Review of an antibody Fv design against ThiS

The starting design was a 232-residue antibody Fv, modelled against sulfur carrier protein ThiS from an unclassified Polaribacter, which it met with all three VH CDRs and CDR-L3.

Target sequence: MMTIKVNNETQDISKNTTLQELVDFLKVKTNGIAIAINSNVVKRTDWSSKTLQQEDVVLIIKSTQGG

Starting design: VH: QVQLQQSGAELMNPGASVKISCKSTGYNFDSYLIEWVKQRPGHGLEWMGEILPAVGATNHNEKFKGKAIFTADASSNTAYMELSSLTSEDSAVYYCARTGNFDNYSLPYWGQGTLVTVSA VL: DVLMTQTPLSLPVSLGDQASISCRSSQTLLSSEGINALEWYLQKPGQSPKLLIYKGSDRYSGVPDRVSGSGSGTDFTLKISRVEAEDLGVYYCFQDFTTTSTFGGGTKLEIK

Predicted structure:
């Protein structure tokens, strides 16, 4: 088990969890969101290949306007 | 109307630094990525990197890590790019561009470009 | 980084001709959701680039029907069915599939 933060809240996850798996676990609606890990944007196509690490800081940002 | 207005042309000495601004109007600044593109005279377009103004997160083309710094100021709806240790290789037009929404990273909106000239 | 190769580098045409421009990527740009992360831009002299095509084949607002994009995965084509003067300039393909995005080298569409 390892610990990360998602929008400033602590989350315990299994080792080798991908960003896609985290998003699925949290049941986040994925349309119109952006995700950053440790101040780096992770584009949607990279979510399934990005493995989370101990103490990663994950920010999920919802767009307020389509476009 | 979405608009990106860039700062004016710069004539710079080698070794100096320059900061280019990209002021956004007509949309929610925090809900889109701003991307930076370089074009040397007579050359093609080169992607430099991006910033997510909502949280200040960035990505860089590896070539420009250590050369370019991206920042954003939500109170003024302005993104900035600072170029350091200028050489003649940095003489170019620099564009900012805004993506579509977070599901669409195409670039429908572009600034007018900022010419940076580094004297020999 | 994803290498984007455009051909030809220069494409001289007469007005009214059909034009075809190729873009090839060093890896697939097709997402698991079936979306190609590939765009086409036109840059006219002295102007900023303009978006023409996104998702490989979707025409951006205001782009005439004579401009079309096709292809998938690693091979993409931009076609102009009847070239008009307003179509002249340099065309760039662009991938936004990976975190590091990449432009192709450009194709200049010019009058013979």
């Amino acid at each position: 088990m390892m610990t990360i933060k998602v929008n400033n809240e602590t989350q315990d996850i299994s080792k080798n969890t991908t960003l896609q798996e985290l998003v699925d676990f949290l049941k986040v609606k994925t349309n119109g969101i952006a995700i950053a890990i440790n101040s780096n944007v992770v584009k949607r196509t990279d979510w399934s290949s990005k493995t989370l690490q101990q103490e990663d800081v994950v920010l999920i940002i919802k767009s307020t306007q389509g476009g | 109307q979405v608009q990106l207005q860039q700062s004016g042309a710069e004539l710079m000495n080698p070794g100096a630094s320059v900061k280019i601004s990209c002021k956004s109007t007509g949309y929610n600044f925090d809900s889109y990525l701003i991307e930076w593109v370089k074009q040397r005279p007579g050359h093609g377009l080169e992607w430099m990197g991006e910033i997510l103004p909502a949280v200040g997160a960035t990505n860089h083309n590896e070539k420009f890590k250590g050369k370019a710094i991206f920042t954003a100021d939500a109170s003024s709806n302005t993104a900035y790019m600072e170029l350091s240790s200028l050489t003649s290789e940095d003489s170019a037009v620099y564009y900012c561009a805004r993506t579509g929404n977070f599901d669409n990273y195409s670039l429908p909106y572009w600034g007018q470009g900022t010419l940076v000239t580094v004297s020999a | 980084d994803v290498l984007m190769t455009q051909t030809p580098l220069s494409l001289p045409v007469s007005l009214g001709d059909q034009a075809s421009i190729s873009c090839r990527s060093s890896q697939t740009l097709l997402s698991s959701e079936g979306i190609n992360a590939l765009e086409w831009y036109l840059q006219k002299p002295g102007q900023s680039p303009k978006l023409l095509i996104y998702k490989g084949s979707d025409r951006y607002s205001g782009v005439p029907d004579r401009v079309s994009g096709s292809g998938s995965g690693t091979d993409f084509t931009l076609k102009i069915s009847r070239v008009e003067a307003e179509d002249l300039g340099v065309y760039y393909c662009f991938q936004d599939f990976t975190t590091t995005s990449t432009f192709g080298g450009g194709t200049k569409l010019e009058i013979k």

Numbering is sequential along each chain; binder residues are marked VH or VL. VH Asn28 and Ser31 hydrogen-bonded to ThiS Thr64, while VH Phe102 lay across ThiS Gly32, Ile33, Ala34 and Ser63. CDR-H2 followed the target's Ser39–Val41 loop. VH Glu50 and Asp103 formed salt bridges with ThiS Lys43 and Arg44, respectively, and CDR-L3 reached ThiS Thr45 and Asp46. All structures and outcomes described here are computational predictions, with no experiment behind them. Each variant was built on, and compared with, the best design so far, called the template.

Variant 1. VH S31L replaced a CDR-H1 serine that rested on ThiS Ser63 and hydrogen-bonded to the backbone and side chain of Thr64. It ranked far worse, and no reliable pose emerged. In these surroundings, leucine probably gave up the hydroxyl's bonds without finding room to pack.

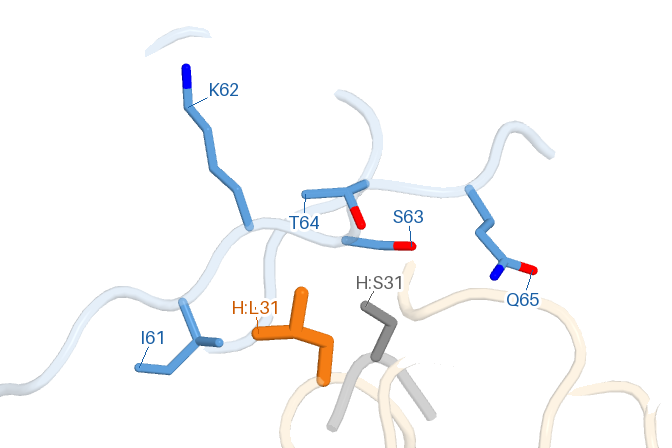
VH S31L beside ThiS Ile61–Gln65, with the old side chain gray, the new one orange and target residues blue. Each close-up shows one of several predicted models, with close polar atoms joined by dashes; the discussion ignores those that don't recur across predictions.

Variant 2. VH Y27R+Y32W changed two CDR-H1 tyrosines: Tyr27 had no stable target contact, and Tyr32 grazed ThiS Gln65 and Gly67. The pair was predicted to be strongly deleterious. The complex could not be modelled with confidence; either tyrosine may have helped shape the loop.

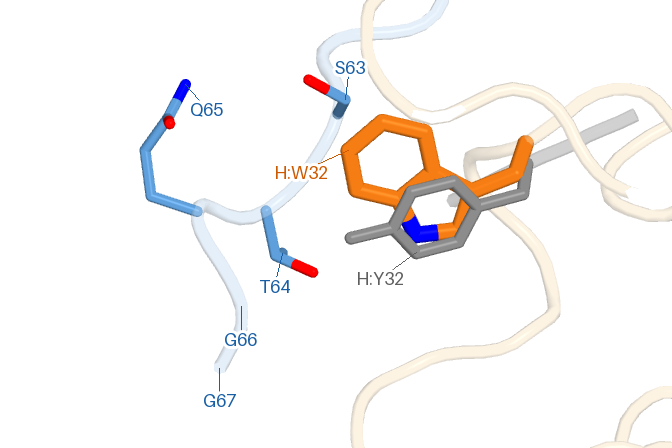
VH Y32W beside ThiS Ser63–Gly67.

Variant 3. VH F102V shortened the CDR-H3 side chain that covered ThiS Gly32, Ile33, Ala34 and Ser63. The variant ranked far below the template. Its placement was uncertain, but valine alone probably left too much of that patch uncovered.

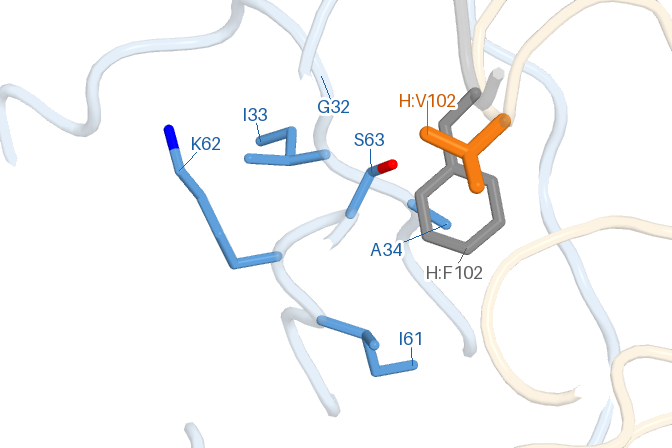
VH F102V with ThiS Gly32–Ala34 and Ile61–Ser63.

Variant 4. VL D96H+F97M altered CDR-L3, where Asp96 brushed ThiS Lys43, and Phe97 lay against ThiS Thr45 and bonded to it through its own backbone. This ranked better and became the template. VL Met97 kept both interactions, VL His96 lightly touched ThiS Lys43 and Thr45, and VL Glu33 gained a salt bridge to ThiS Arg44. The VL loops may have settled more favorably against the target's helix, though neither replacement could be credited separately.

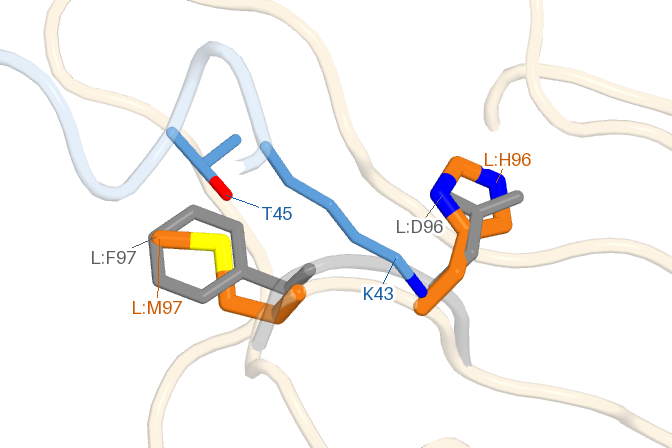
VL D96H+F97M beside ThiS Lys43 and Thr45.

Variant 5. VH F102V was applied to the new template, again removing the ring from ThiS Gly32–Ala34 and Ser63. The predicted effect was strongly deleterious. Valine still reached ThiS Gly32–Ala34 but not Ser63, and VH Ser31 lost its bonds to ThiS Thr64. New contacts between VH Tyr105 and ThiS Arg44 apparently could not offset the looser hold near the target's C-terminus.

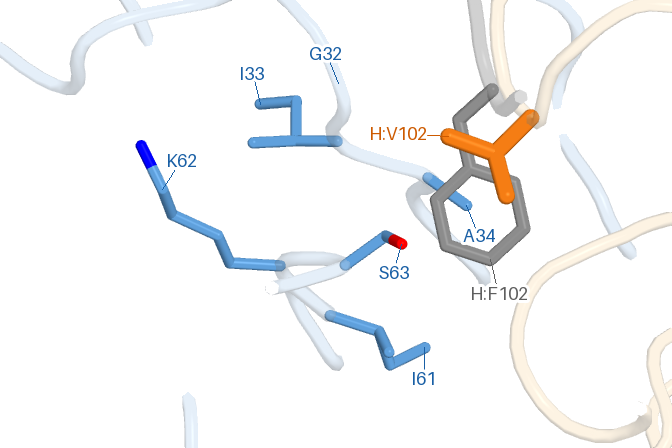
VH F102V among ThiS Gly32, Ile33, Ala34 and Ile61–Ser63.

Variant 6. VH S31L+Y105E replaced the serine at ThiS Ser63 and Thr64, along with the CDR-H3 tyrosine lying against ThiS Lys43. It ranked far worse and gave no dependable pose. Glutamate can pair with lysine, but any such attraction was probably outweighed by lost aromatic packing, lost hydrogen bonds, or both.

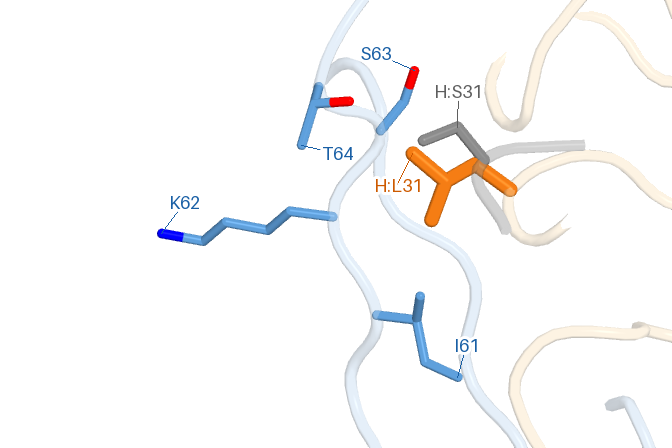
VH S31L next to ThiS Ile61–Thr64.

Variant 7. VL T99S removed a methyl group from the CDR-L3 threonine that hydrogen-bonded to ThiS Asp46. It was predicted to be strongly beneficial and was carried forward. The serine only skimmed ThiS Val41 and Asp46, and VH Ser31 lost its bond to the ThiS Thr64 side chain. These contacts did not explain the gain.

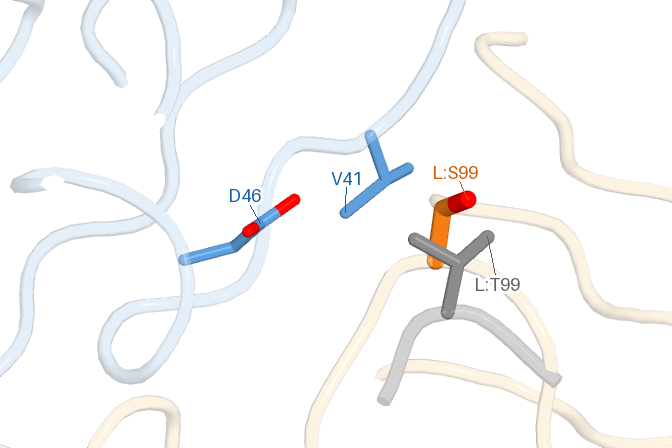
VL T99S with ThiS Val41 and Asp46.

Variant 8. VH A57T+F102V+Y105F changed the alanine against ThiS Ser39 and Asn40, the phenylalanine over Gly32–Ala34 and Ser63, and the tyrosine on Lys43. The combination ranked far worse. No trustworthy pose resulted. F102V had been deleterious alone and might have sufficed, so the other replacements could not be judged.

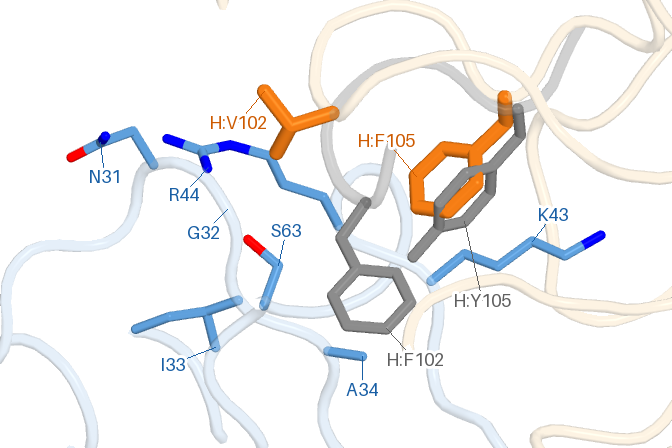
VH F102V+Y105F, overlaid on the earlier design's pose, with ThiS Asn31–Ala34, Lys43, Arg44 and Ser63.

Variant 9. VH S31E+Y105W enlarged the serine that touched ThiS Ser63 and bonded to the Thr64 backbone, and the tyrosine beside ThiS Lys43. A large drop in rank followed. VH Glu31 stayed on ThiS Ser63 but bonded to the Thr64 side chain, which VH Asn28 released. VH Trp105 kept the lysine contact, and VH Phe102 reached ThiS Ile61. The rearranged hydrogen bonds may have been costly, although tryptophan's bulk could also have contributed.

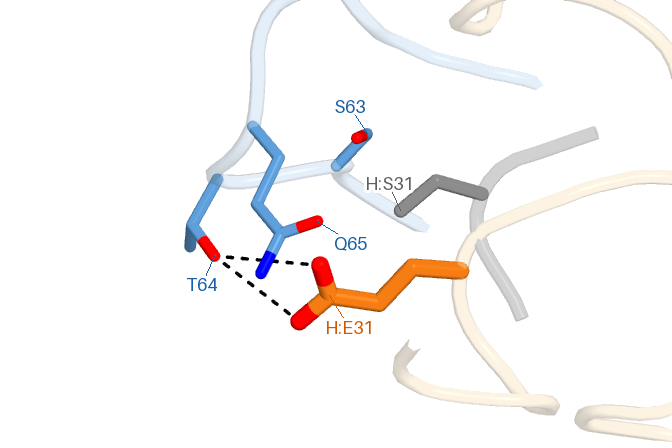
VH S31E beside ThiS Ser63, Thr64 and Gln65.

Variant 10. VH S31A+D103E was combined with VL T98Y. VH Ser31 had engaged ThiS Ser63 and Thr64; VH Asp103 had held ThiS Asn31, the Gly32 backbone and Arg44; and VL Thr98 had grazed ThiS Lys43, Thr45 and Asp46. The set was predicted to be strongly deleterious. Alanine lost the bond to ThiS Thr64, glutamate lost the salt bridge despite keeping the charge, and tyrosine made only glancing contact. Uncompensated polar losses were a plausible cause.

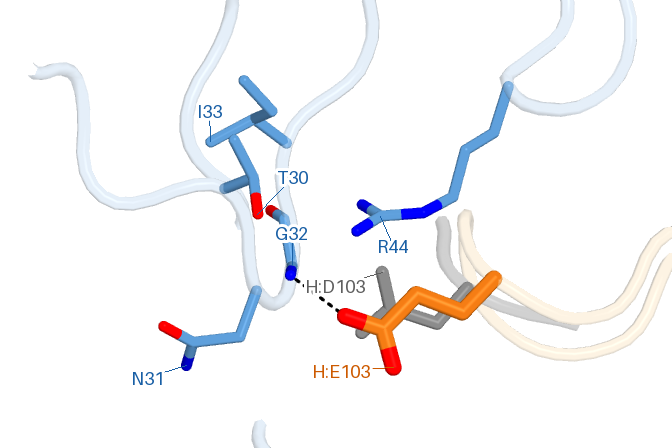
VH D103E with ThiS Thr30–Ile33 and Arg44.

Variant 11. VH N28T+S31L+F102V replaced the asparagine and serine that bonded to ThiS Thr64, together with the ring over ThiS Gly32–Ala34 and Ser63. It ranked better, and all three replacements entered the template. VH Leu31 nestled against ThiS Ile33, Ile61, Lys62 and Ser63, while VH Val102 kept only ThiS Ala34. VH Thr28 made no lasting contact, but VH Asp30 now hydrogen-bonded to ThiS Ser63 and Thr64. VH Asp103 lost its salt bridge, and VL Met97 its packing against ThiS Thr45. S31L and F102V had each ranked far worse alone, which suggested an exchange of space: removing the ring let leucine reach the target's hydrophobic strand residues. The contribution of N28T was not isolated.

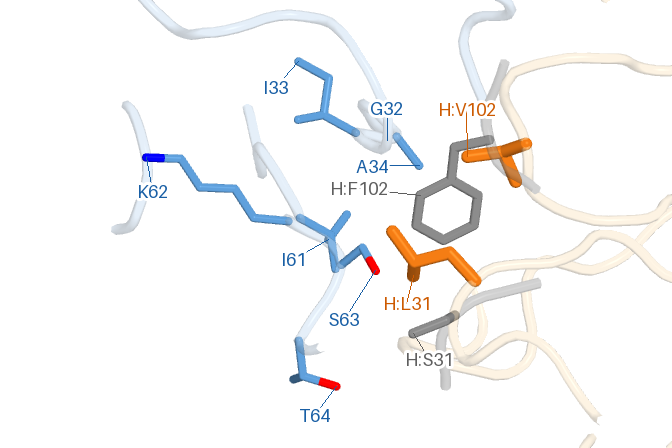
VH S31L+F102V with ThiS Gly32–Ala34 and Ile61–Thr64.

Variant 12. VH A57K put a long, charged side chain where a CDR-H2 alanine met ThiS Ser39 and Asn40. It ranked far worse, and its pose was unresolved. Lysine probably did not fit where the two backbones approached closely enough to hydrogen-bond.

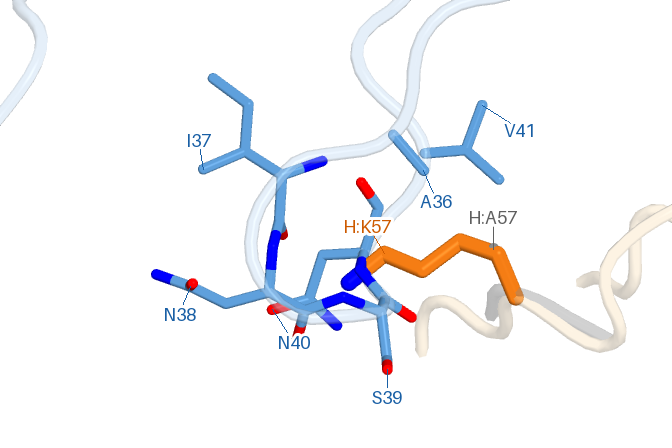
VH A57K, overlaid on the earlier design's pose, beside ThiS Ala36–Val41.

Variant 13. VH L52W+V55F introduced aromatic rings at CDR-H2 positions that touched ThiS Ala34 and Ile61, respectively. The prediction was strongly deleterious, with no reliable arrangement of the complex. Although the new residues were hydrophobic, one or both were probably too bulky for this strand surface.

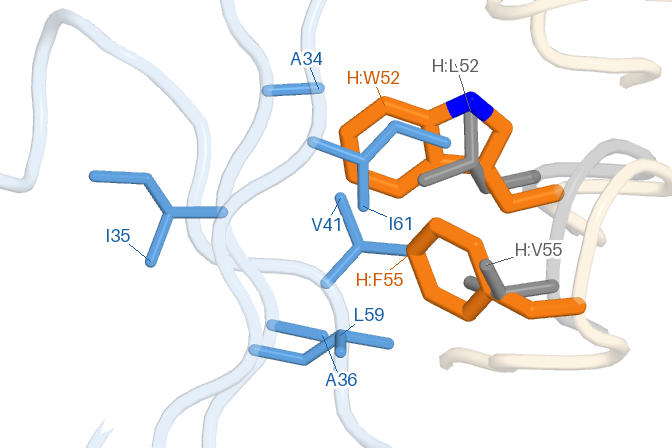
VH L52W+V55F with ThiS Ala34–Ala36, Val41, Leu59 and Ile61.

Variant 14. VL S32G+S101I removed hydroxyls that bonded to ThiS Ser48 and Lys43, respectively. This variant ranked worse. Glycine had no stable contact, isoleucine merely brushed the lysine, and VL also lost its salt bridge to ThiS Arg44 and packing against Thr45 and Asp46. VH gained contacts, including a restored bridge from its Asp103 to ThiS Arg44, but these apparently did not make up for the losses in VL.

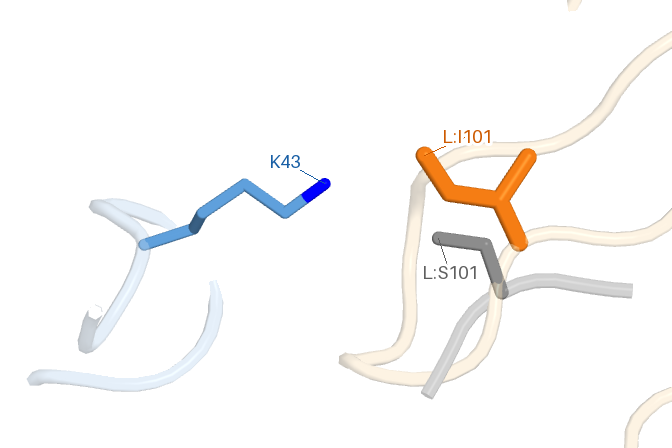
VL S101I beside ThiS Lys43.

Variant 15. VH N59F accompanied VL S99H+S101Y. The asparagine had bonded to the ThiS Val41 backbone, VL Ser99 had grazed ThiS Asp46, and VL Ser101 had bonded to ThiS Lys43. Together they ranked far worse. Histidine and tyrosine both leaned on the lysine, with histidine also reaching ThiS Val41, which phenylalanine hardly touched. Despite gains elsewhere, the original hydrogen bonds disappeared, as did the VH Glu50 salt bridge and the bonds from VH Asp30 to ThiS Thr64. Surrounding a charged lysine with rings while displacing its polar partners was probably unfavorable.

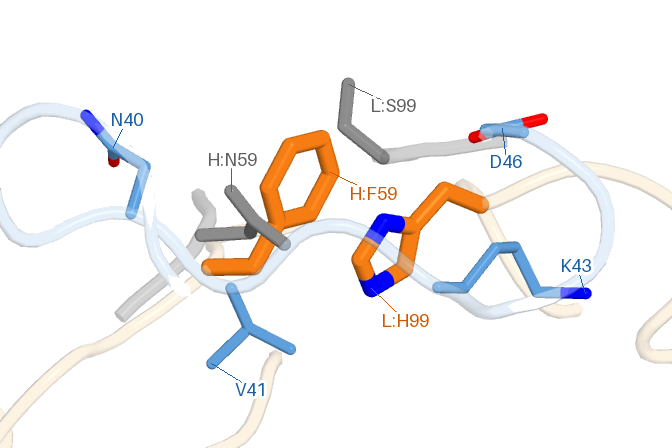
VL S99H and VH N59F with ThiS Asn40, Val41, Lys43 and Asp46.

Variant 16. VH D30S+T58S changed the aspartate bonded to ThiS Ser63 and Thr64, and the threonine whose backbone bonded to ThiS Ser39, Asn40 and Val41. It was predicted to be deleterious. VH Ser30 retained only faint contact, VH Ser58 lost the bond to ThiS Val41, and VH Asp103 no longer packed against ThiS Asn31. Thinner hydrogen bonding at either site could have explained the decline.

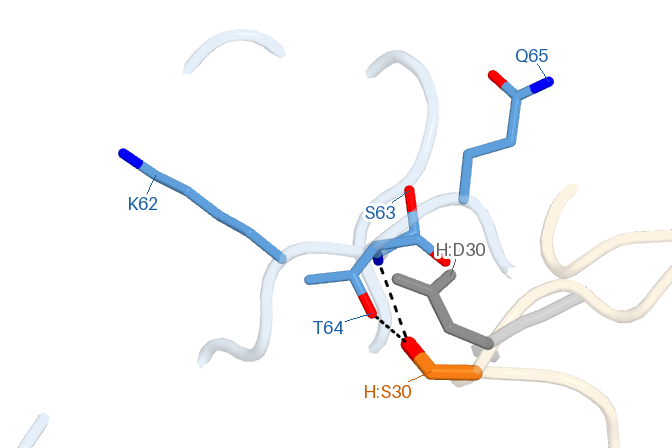
VH D30S beside ThiS Lys62–Gln65.

Variant 17. VH D103Y replaced the aspartate that lay against ThiS Asn31 and bonded to the Gly32 backbone. The change was predicted to be about neutral, and the template was kept. Tyrosine bonded to the backbones of ThiS Thr30 and Ile33 and packed against those residues, Arg44 and Trp47. Meanwhile, VH Leu52 and Val102 left ThiS Ala34, the valine shifting to ThiS Gly32. The gains and losses seemed to cancel.

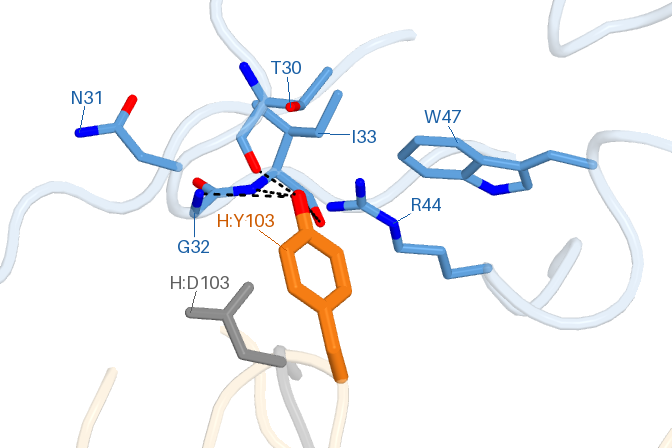
VH D103Y with ThiS Thr30–Ile33, Arg44 and Trp47.

Variant 18. VL A37E+M97S altered residues facing ThiS Thr45, which the alanine grazed and the methionine held through a backbone hydrogen bond. The pair ranked worse. Serine kept that bond and glutamate packed against the threonine, but VL Ser31, Ser32 and Glu33 lost their respective interactions with ThiS Thr45, Ser48 and Arg44. Disturbance of CDR-L1 probably outweighed new VH contacts with ThiS Gln65.

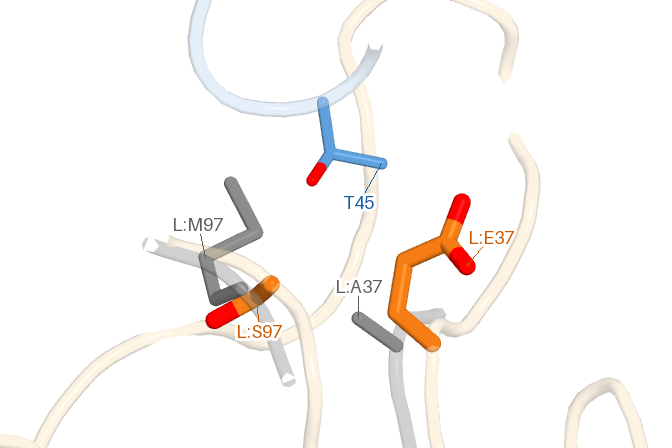
VL A37E+M97S beside ThiS Thr45.

The best design was variant 11, which carried VH N28T+S31L+F102V and VL D96H+F97M+T99S. It ranked far better than the start, and its interface was predicted with confidence.

Final design: VH: QVQLQQSGAELMNPGASVKISCKSTGYTFDLYLIEWVKQRPGHGLEWMGEILPAVGATNHNEKFKGKAIFTADASSNTAYMELSSLTSEDSAVYYCARTGNVDNYSLPYWGQGTLVTVSA VL: DVLMTQTPLSLPVSLGDQASISCRSSQTLLSSEGINALEWYLQKPGQSPKLLIYKGSDRYSGVPDRVSGSGSGTDFTLKISRVEAEDLGVYYCFQHMTSTSTFGGGTKLEIK

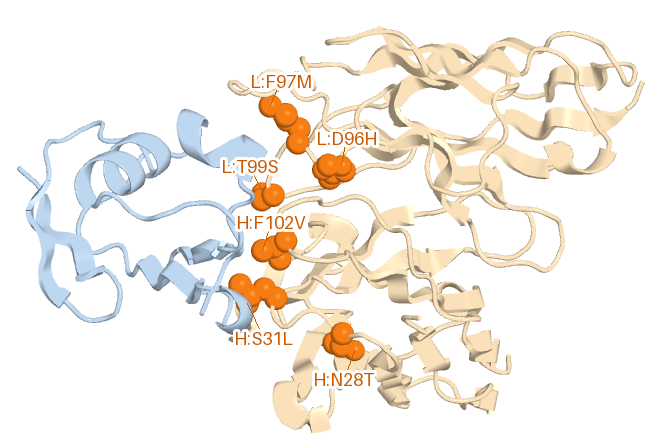
The final complex, with ThiS pale blue, the binder pale orange and side chains that differ from the start as orange spheres.

The predictions favored one substantial hydrophobic side chain near ThiS Ile33 and Ser63. VH Phe102 supplied it alongside VH Ser31, and VH Leu31 supplied it alongside Val102 and Thr28 in the better-ranked arrangement, so VH positions 31 and 102 are best varied together. Both arrangements kept a polar partner for ThiS Thor64, ultimately VH Asp30. In CDR-H2, the preferred residues were aliphatic VH Leu52 and Val55 against the target's strands, small Ala57 at its loop, and Thr58 and Asn59 hydrogen-bonding to that loop's backbone.

Around ThiS Lys43, the models favored the charge of VH Glu50, the hydroxyl of VL Ser101 and the ring of VH Tyr105. Along the adjacent helix, they favored polar VL Ser31, Ser32 and Glu33, the backbone bond from VL position 97, and serine over threonine at VL position 99. VH position 103 tolerated tyrosine without benefit. The predictions argued against adding bulk to CDR-H2, stripping polar partners from ThiS Lys43, and making either VH S31L or F102V without the other.